# Reading a nanobody interface on a bacterial cold-shock domain

The surface this nanobody covers is a patch of beta strands where phenylalanines sit among charged and polar side chains, bordered by loops. It belongs to a bacterial CSD (cold-shock domain) containing protein. Nothing here is measured in a lab: the structures are computed, and each effect is judged from a prediction of the interface.

Target sequence: MATGTITRIVKDRGFGFIQPEGATQEVFFHKSALESGSFDELAEGGTVEFDTEPDPRQPERSRAVRVRPRS

Starting nanobody: QVQLQESGGGLVQAGGSLRLSCAASERTSRINSMGWFRQGPGKEREFAAAILSRADLTYYADSVKGRFTISRDNDKNTVYLQMNSLKPDDTAVYYCAASRILSSRGEKNEKYYDYWGQGTQVTVSS

Predicted starting complex, target first:
Amino acid sequence: MATGTITRIVKDRGFGFIQPEGATQEVFFHKSALESGSFDELAEGGTVEFDTEPDPRQPERSRAVRVRPRS
Amino acid sequence: QVQLQESGGGLVQAGGSLRLSCAASERTSRINSMGWFRQGPGKEREFAAAILSRADLTYYADSVKGRFTISRDNDKNTVYLQMNSLKPDDTAVYYCAASRILSSRGEKNEKYYDYWGQGTQVTVSS
Repeated sequence: MATGTITRIVKDRGFGFIQPEGATQEVFFHKSALESGSFDELAEGGTVEFDTEPDPRQPERSRAVRVRPRS
Repeated sequence: QVQLQESGGGLVQAGGSLRLSCAASERTSRINSMGWFRQGPGKEREFAAAILSRADLTYYADSVKGRFTISRDNDKNTVYLQMNSLKPDDTAVYYCAASRILSSRGEKNEKYYDYWGQGTQVTVSS
């Protein structure tokens, strides 16, 4: 489980990016990775908790899963 | 190690078009961004266009938006810059650049790019 800040949301395409605390790499997430809340209500700058797993489309890369917004 | 090779530069009349290509070595399976920077005579090198390959997000300098299109090859680490409606002010050496860092905010900044090509000259005559 990790914590990070949403850096970019591409609402019309249903994905975004998270900057994990203490990391130099952002991580991609698809809206289907949300465990709670609404993707349309996510905001850039918002804090989330998440896990990472290999991306099925690009296995050498990771993606965020089980994404949970924090108030 | 990433090696970048630009091609497609040349001389063209104002209003014309050119397509630049940049091929990256096959050892580049983790490239997250590729882009084009340019340096005109007596000017600082400036951002032109970039593509974030993770999500195919494209970014353009205001001076080229609407005239230039960046794209990439589905099967290769090759990017293209289609340049239309060229103006004399577009005259520059165009550099391909690549980064392994995934950053949705840093793609326009030269310091995020670790690998650079040798450059290809584009000259637009009036």

Each round makes substitutions in the incumbent, the best nanobody so far, usually in its binding loops CDR1, CDR2 and CDR3. Residues are numbered sequentially along each chain, without an antibody numbering scheme.

## Round 1

What happens on changing isoleucine 31 to tyrosine in CDR1 and serine 103 to valine in CDR3?

Prediction: The variant is predicted to bind more weakly. In the incumbent, Ile31 makes a backbone hydrogen bond to the target's Arg61, and Ser103 grazes the target's Glu26. The variant has no reliable modelled placement, so the contacts cannot tell us which substitution matters.

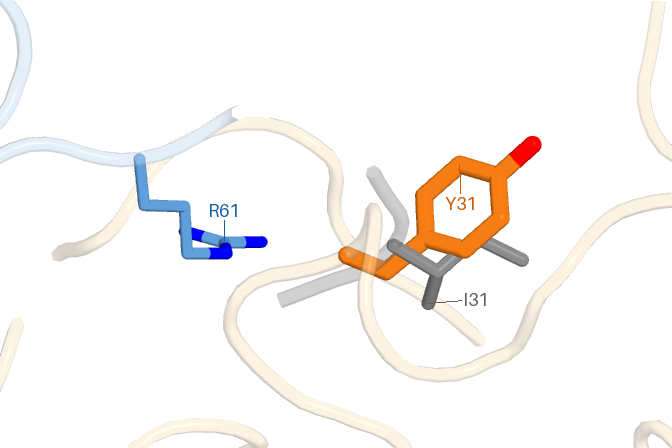
Isoleucine 31 to tyrosine beside the target's Arg61, with the old side chain gray, the new one orange and target residues blue. These views use one predicted model apiece and draw its polar contacts as dashes; the discussion ignores those that don't recur across predictions.

## Round 2

How does serine 104 to phenylalanine, in CDR3, affect binding?

Prediction: Predicted affinity decreases sharply. Ser104 hydrogen-bonds to the target's Thr7 and Glu26 while nestling against its Arg8 and Phe17. Phenylalanine has no hydroxyl and needs far more room, which probably explains why the variant finds no convincing position on the target.

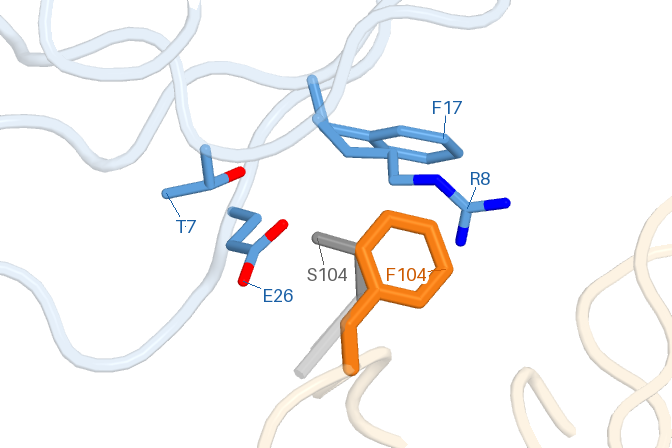
Serine 104 to phenylalanine, overlaid on the incumbent's pose, with the target's Thr7, Arg8, Phe17 and Glu26.

## Round 3

What about arginine 54 to glycine in CDR2, with serine 103 to aspartate?

Prediction: This pair is predicted to bind much more weakly. The nanobody's Arg54 lies against the target's Phe28 and forms a salt bridge with its Asp55. Glycine can do neither, and aspartate would bring a negative charge near the target's Glu26. Either could hurt, but the variant's placement is too uncertain to say.

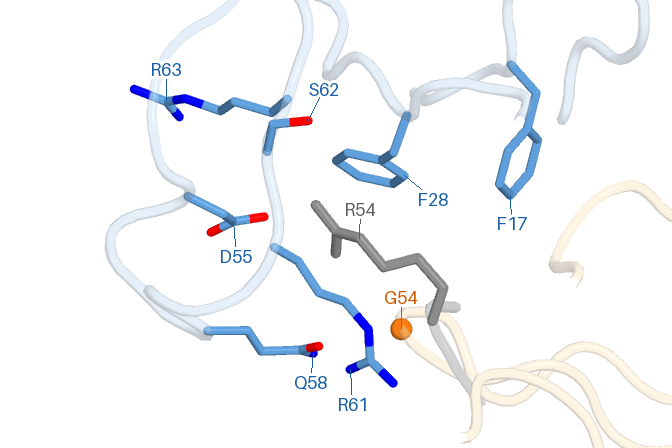
Arginine 54 to glycine, overlaid on the incumbent's pose, amid target residues including Phe28 and Asp55.

## Round 4

What follows from leucine 57 to valine in CDR2 and serine 104 to asparagine?

Prediction: There is a large decrease in predicted affinity, and no dependable model of the complex. Leu57 makes hydrophobic contact with the target's Val10, which a shorter side chain may not reach. Asparagine is polar like Ser104, but may be too large to reproduce its bonds to the target's Thr7 and Glu26.

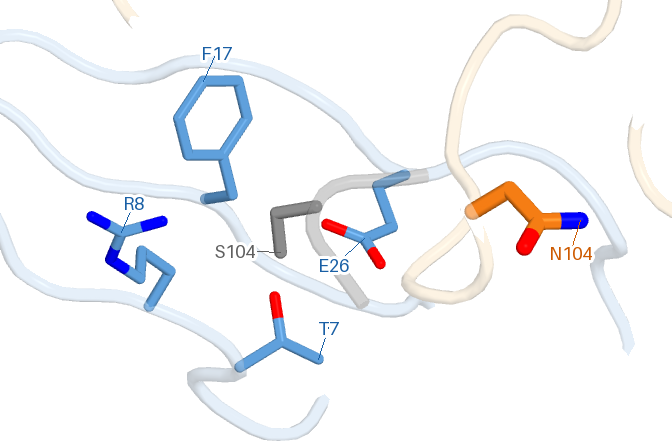
Serine 104 to asparagine, overlaid on the incumbent's pose, with the target's Thr7, Arg8, Phe17 and Glu26.

## Round 5

How does the nanobody fare with serine 29 to tyrosine in CDR1 and leucine 102 to asparagine in CDR3?

Prediction: It is predicted to bind far more weakly. Ser29 only brushes the target's Glu60 and Arg61. Leu102 does more, resting on the target's Phe17 and Glu26 while its backbone hydrogen-bonds to Gln25 and Glu26. Putting a polar amide on that aromatic surface is a plausible cause, though the substitutions come together and the variant cannot be placed with confidence.

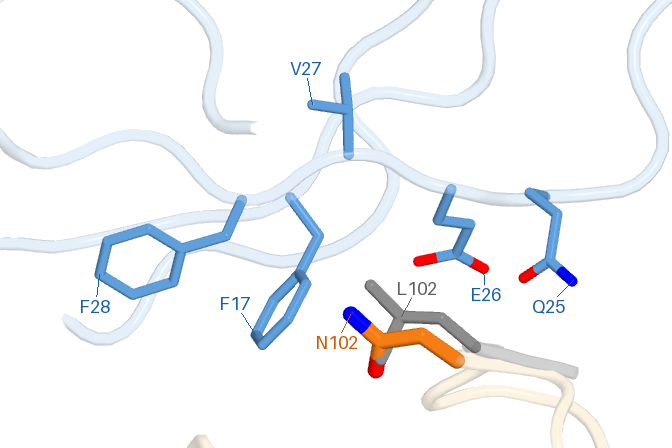
Leucine 102 to asparagine, overlaid on the incumbent's pose, near the target's Phe17, Gln25 and Glu26.

## Round 6

What does serine 53 to phenylalanine do in CDR2?

Prediction: The variant is predicted to bind more tightly and becomes the incumbent. Both old and new side chains merely skim the target's Arg61, so direct contact does not explain the gain. Next door, Arg54 now meets the target's Phe17 and hydrogen-bonds to the backbone of its Ser62, while the nanobody's Arg100 loses a backbone bond to the target's Gln25. The ring may act indirectly, by adjusting how CDR2 sits.

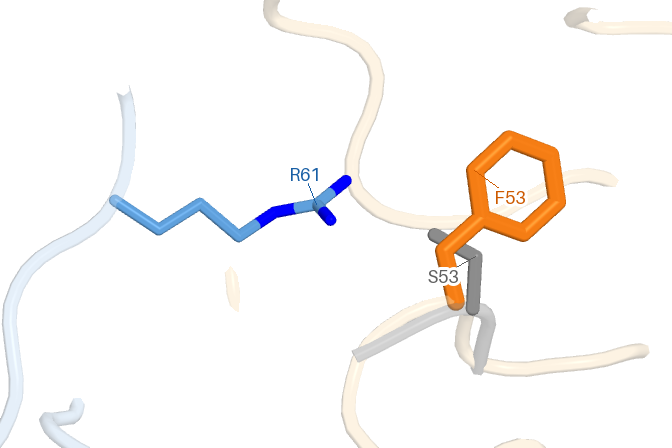
Serine 53 to phenylalanine, shown with the target's Arg61.

## Round 7

What comes of arginine 30 to leucine and asparagine 32 to glutamine, both in CDR1?

Prediction: Predicted affinity increases, and both substitutions are carried forward. Arg30 has no stable contact, whereas Leu30 makes a backbone hydrogen bond to the target's Arg61, as Ile31 loses its own. Asn32 hydrogen-bonds to that same arginine; the longer Gln32 lies against it and bonds to the target's Gln58.

The nanobody's Arg54 also shifts, leaving the target's Phe17 and Ser62 for its Gln58 and like-charged Arg57. Extra reach at 32 or less positive charge at 30 could be helping, and this round cannot separate them.

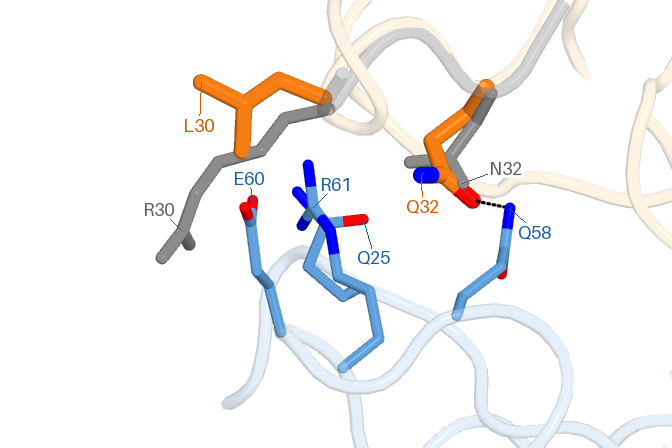
Asparagine 32 to glutamine and arginine 30 to leucine, with the target's Gln25, Gln58, Glu60 and Arg61.

## Round 8

What is the effect of glutamine 32 to glutamate with arginine 54 to phenylalanine?

Prediction: The variant is predicted to bind much more weakly. Its new contacts look attractive: Glu32 forms a salt bridge with the target's Arg61, and Phe54 joins the target's Phe15, Phe17 and Phe28. However, the hydrogen bond to the target's Gln58 and the salt bridge with its Asp55 both disappear. Those losses may outweigh the gains.

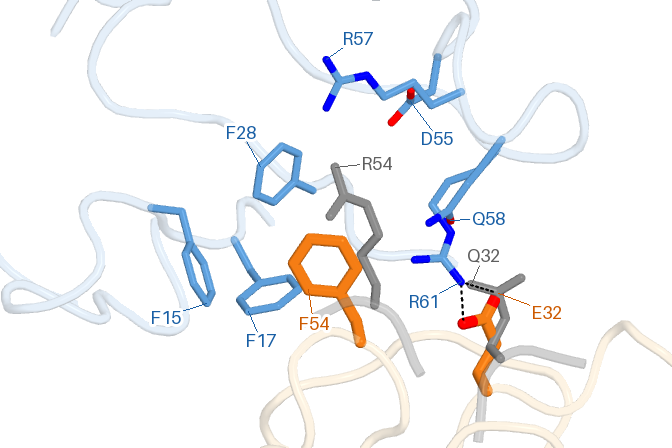
Arginine 54 to phenylalanine and glutamine 32 to glutamate, among target residues including Phe15, Phe17, Phe28, Asp55 and Arg61.

## Round 9

How does serine 104 to histidine compare with the incumbent?

Prediction: Predicted affinity decreases steeply. Histidine keeps serine's hydrogen bonds to the target's Glu26 and its contact with Arg8 and Phe17, but loses the bond to Thr7. The nanobody's Leu52 also comes away from the target's Phe17. As with phenylalanine, the likely lesson is that this site suits a small hydroxyl better than a ring.

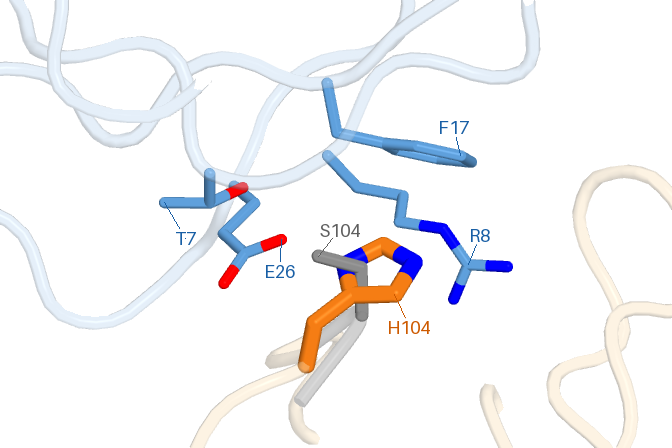
Serine 104 to histidine, with the target's Thr7, Arg8, Phe17 and Glu26.

## Round 10

What if CDR1 takes serine 29 to asparagine and leucine 30 to tyrosine?

Prediction: The nanobody is predicted to bind more weakly. In the incumbent, Ser29 now hydrogen-bonds to the target's Glu60, whereas Asn29 only leans on it. Tyr30 loses Leu30's backbone bond to the target's Arg61 and finds no lasting replacement. Gln32 gains a hydrogen bond to that arginine, apparently too little to compensate.

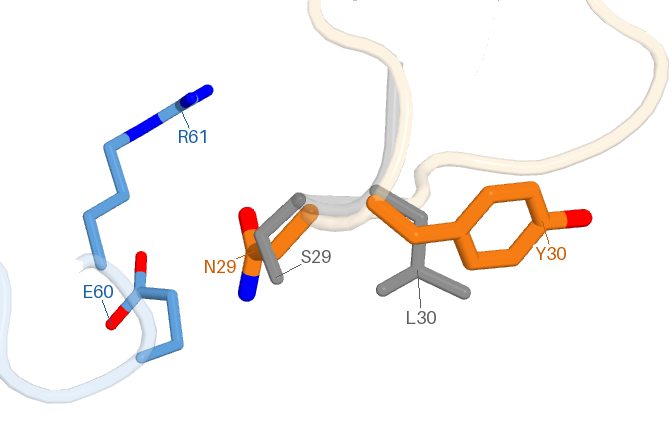
Serine 29 to asparagine and leucine 30 to tyrosine, beside the target's Glu60 and Arg61.

## Round 11

Where do isoleucine 31 to valine and arginine 54 to lysine lead?

Prediction: They bring a large decrease in predicted affinity. Neither residue at 31 holds a steady contact with the target. Lys54 keeps the salt bridge to the target's Asp55, stays on its Phe28 and adds Phe17, but gives up Arg57 and Gln58. Charge alone may not replace arginine's broad, flat tip, although Val31 could also be affecting the shape of CDR1.

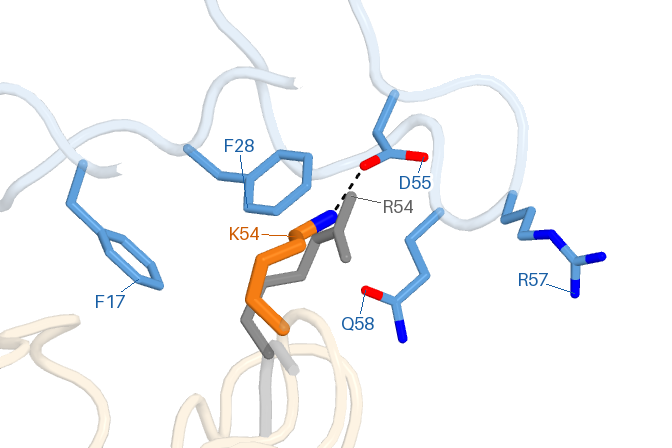
Arginine 54 to lysine, with the target's Phe17, Phe28, Asp55, Arg57 and Gln58.

## Round 12

What results from arginine 54 to asparagine together with serine 104 to lysine?

Prediction: This variant is predicted to bind far more weakly, and its position on the target is unresolved. Asparagine lacks the length and charge with which Arg54 engages the target's Asp55. Lysine could in principle pair with the target's Glu26, but is probably too long for Ser104's niche. The separate effects are unknown.

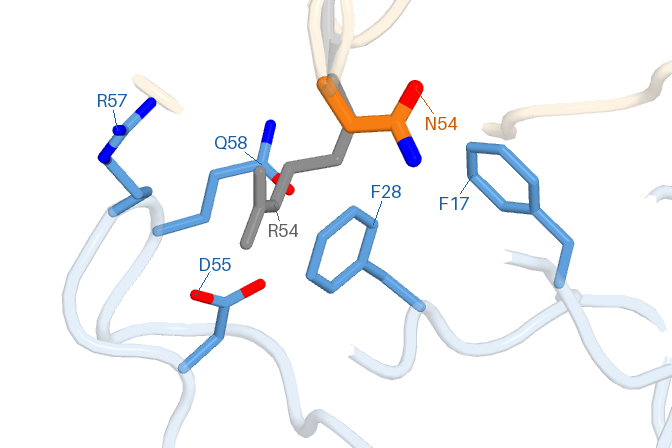
Arginine 54 to asparagine, overlaid on the incumbent's pose, near target residues including Phe28 and Asp55.

## Round 13

What happens in CDR3 with isoleucine 101 to valine and arginine 105 to glutamine?

Prediction: Predicted affinity is about the same, and the incumbent stays. Either residue at 101 only grazes the target's Thr24 and Gln25. Arg105 starts out with a salt bridge to the target's Glu26, but in this incumbent it just rests on Thr7, so its charge may be dispensable. Gln105 keeps that contact and adds a hydrogen bond to the threonine's backbone.

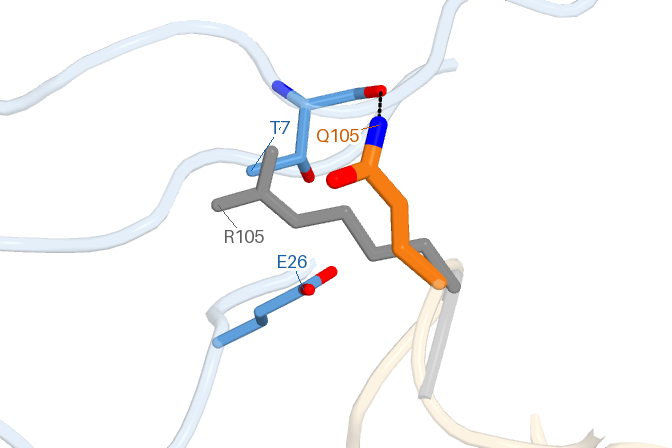
Arginine 105 to glutamine, with the target's Thr7 and Glu26.

## Round 14

How do leucine 52 to phenylalanine in CDR2 and serine 103 to histidine play out?

Prediction: Predicted affinity decreases. Leu52 sits against the target's Phe17, but Phe52 makes no consistent target contact, suggesting that the ring does not fit where leucine does. His103 remains peripheral, brushing the target's Thr24 and Glu26, though its share of the effect is not isolated.

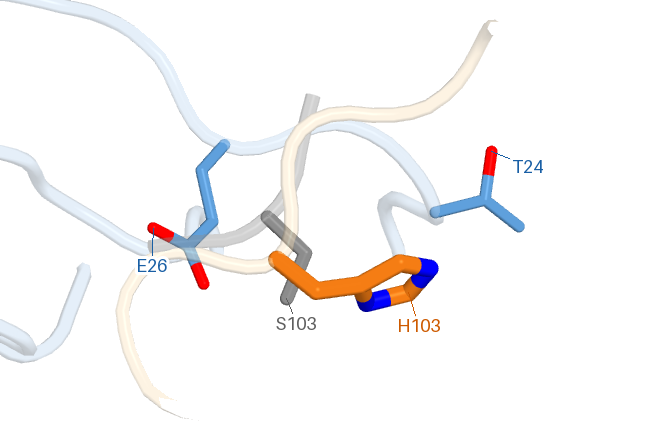
Serine 103 to histidine, near the target's Thr24 and Glu26.

## Round 15

What about alanine 55 to valine in CDR2, combined with arginine 105 to glutamine?

Prediction: The pair is predicted to bind more tightly, making a new incumbent. Val55 keeps alanine's backbone hydrogen bond to the target's Arg13 and its contact with Phe15, and also reaches Phe28. Gln105 again bonds to the backbone of the target's Thr7. Nearby, the nanobody's Ile101 settles against the target's Gln25, and Ser103 hydrogen-bonds to the target's Glu26.

Since Gln105 is also part of the neutral round 13, valine's fuller cover of the aromatic patch is the likelier contributor, but it is not tested alone.

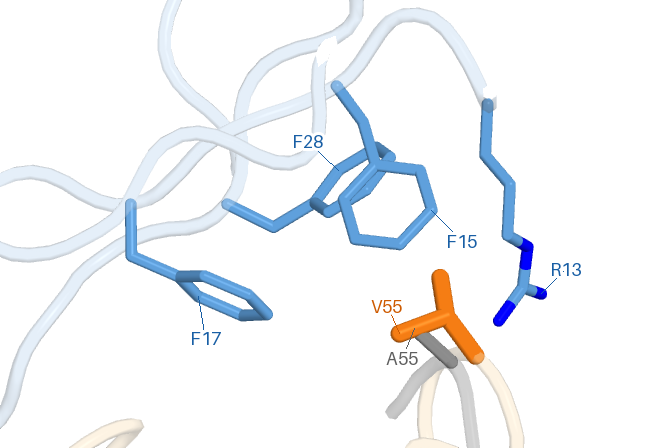
Alanine 55 to valine, with the target's Arg13, Phe15, Phe17 and Phe28.

## Round 16

What do arginine 54 to phenylalanine and, in CDR3, arginine 100 to phenylalanine do together?

Prediction: The result is predicted to bind much more weakly. Phe54 touches the target's Phe28, Asp55 and Gln58 but cannot form arginine's salt bridge. At position 100, a backbone hydrogen bond to the target's Arg61 gives way to one with its Gln25. CDR3 also seems to loosen, as Ile101, Leu102 and Ser103 lose contacts with the target's Gln25, Val27 and Glu26, respectively.

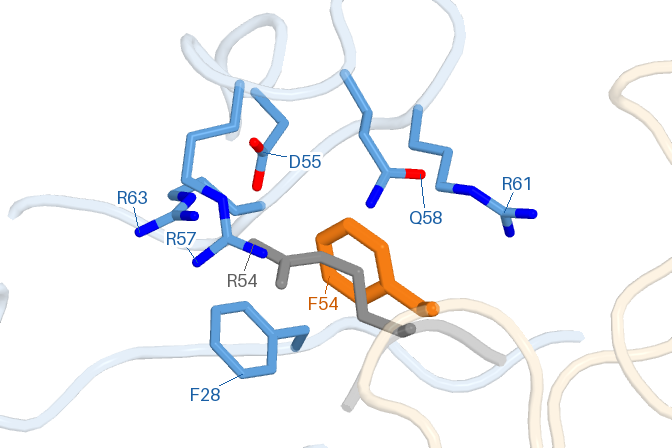
Arginine 54 to phenylalanine, among target residues including Phe28, Asp55, Gln58 and Arg61.

## Round 17

And what does arginine 54 to phenylalanine do on its own?

Prediction: Predicted affinity decreases, though less than in round 16, which suggests that Phe100 adds a cost there. Phe54 lies against the target's Phe28, Asp55, Gln58 and Arg61, and its backbone hydrogen-bonds to Gln58. The salt bridge and the contact with the target's Arg57 are gone. New hydrogen bonds from the nanobody's Ile31, Gln32 and Tyr59 apparently do not make up the difference.

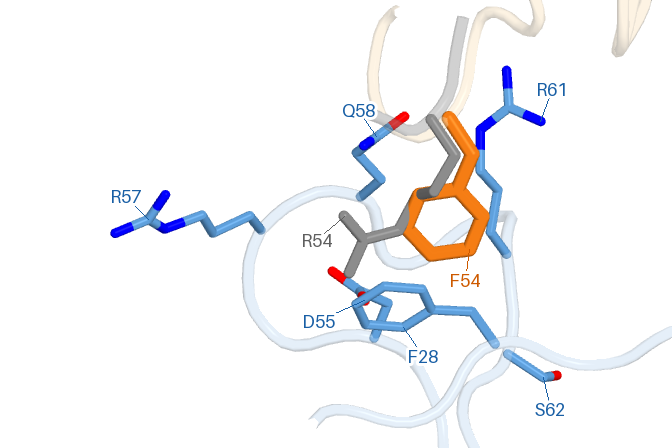
Arginine 54 to phenylalanine alone, with target residues including Phe28, Asp55, Gln58 and Arg61.

## The best design

The best design is the incumbent from round 15, which has a confidently modelled interface and is predicted to bind much more tightly than the starting nanobody. It carries arginine 30 to leucine, asparagine 32 to glutamine, serine 53 to phenylalanine, alanine 55 to valine and arginine 105 to glutamine.

Final nanobody: QVQLQESGGGLVQAGGSLRLSCAASERTSLIQSMGWFRQGPGKEREFAAAILFRVDLTYYADSVKGRFTISRDNDKNTVYLQMNSLKPDDTAVYYCAASRILSSQGEKNEKYYDYWGQGTQVTVSS

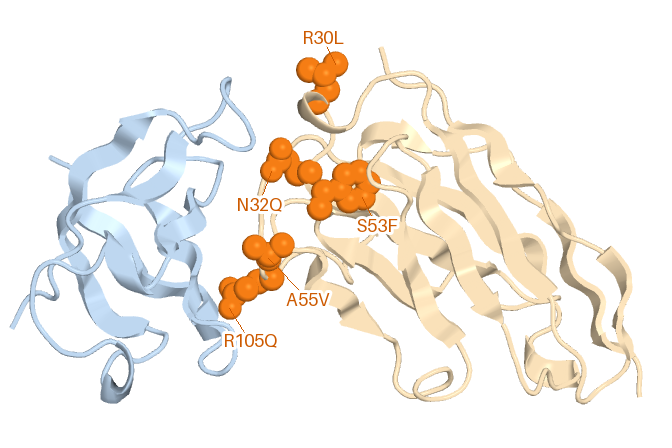
The final complex, with the target pale blue, the nanobody pale orange and side chains that differ from the start as orange spheres.

## What this target wants

The predictions favor modest aliphatic side chains over the target's hydrophobic patch: the nanobody's Leu52 and Leu102 on Phe17, Val55 on Phe15 and Phe28, and Leu57 on Val10. Evidence for each comes from paired substitutions. Phenylalanine at 53 is favored on its own, probably through an indirect effect.

The clearest preferences are at nanobody positions 54 and 104. Arginine at 54 combines contact with the target's Phe28, Arg57 and Gln58 with a salt bridge to its Asp55. Serine at 104 is small enough to fit while bonding to the target's Thr7 and Glu26. At the edges, the favored design has Gln32 against the target's Arg61, Gln105 at its Thr7, and the backbone of Leu102 bonded to its Gln25 and Glu26.

The predictions argue against enlarging Ser104 or replacing Arg54, even with lysine or an aromatic ring, and more tentatively against a polar residue at 102 or a ring at 52. They also give no reason to chase new contacts at the expense of these, since several variants gain some and are still predicted to bind more weakly.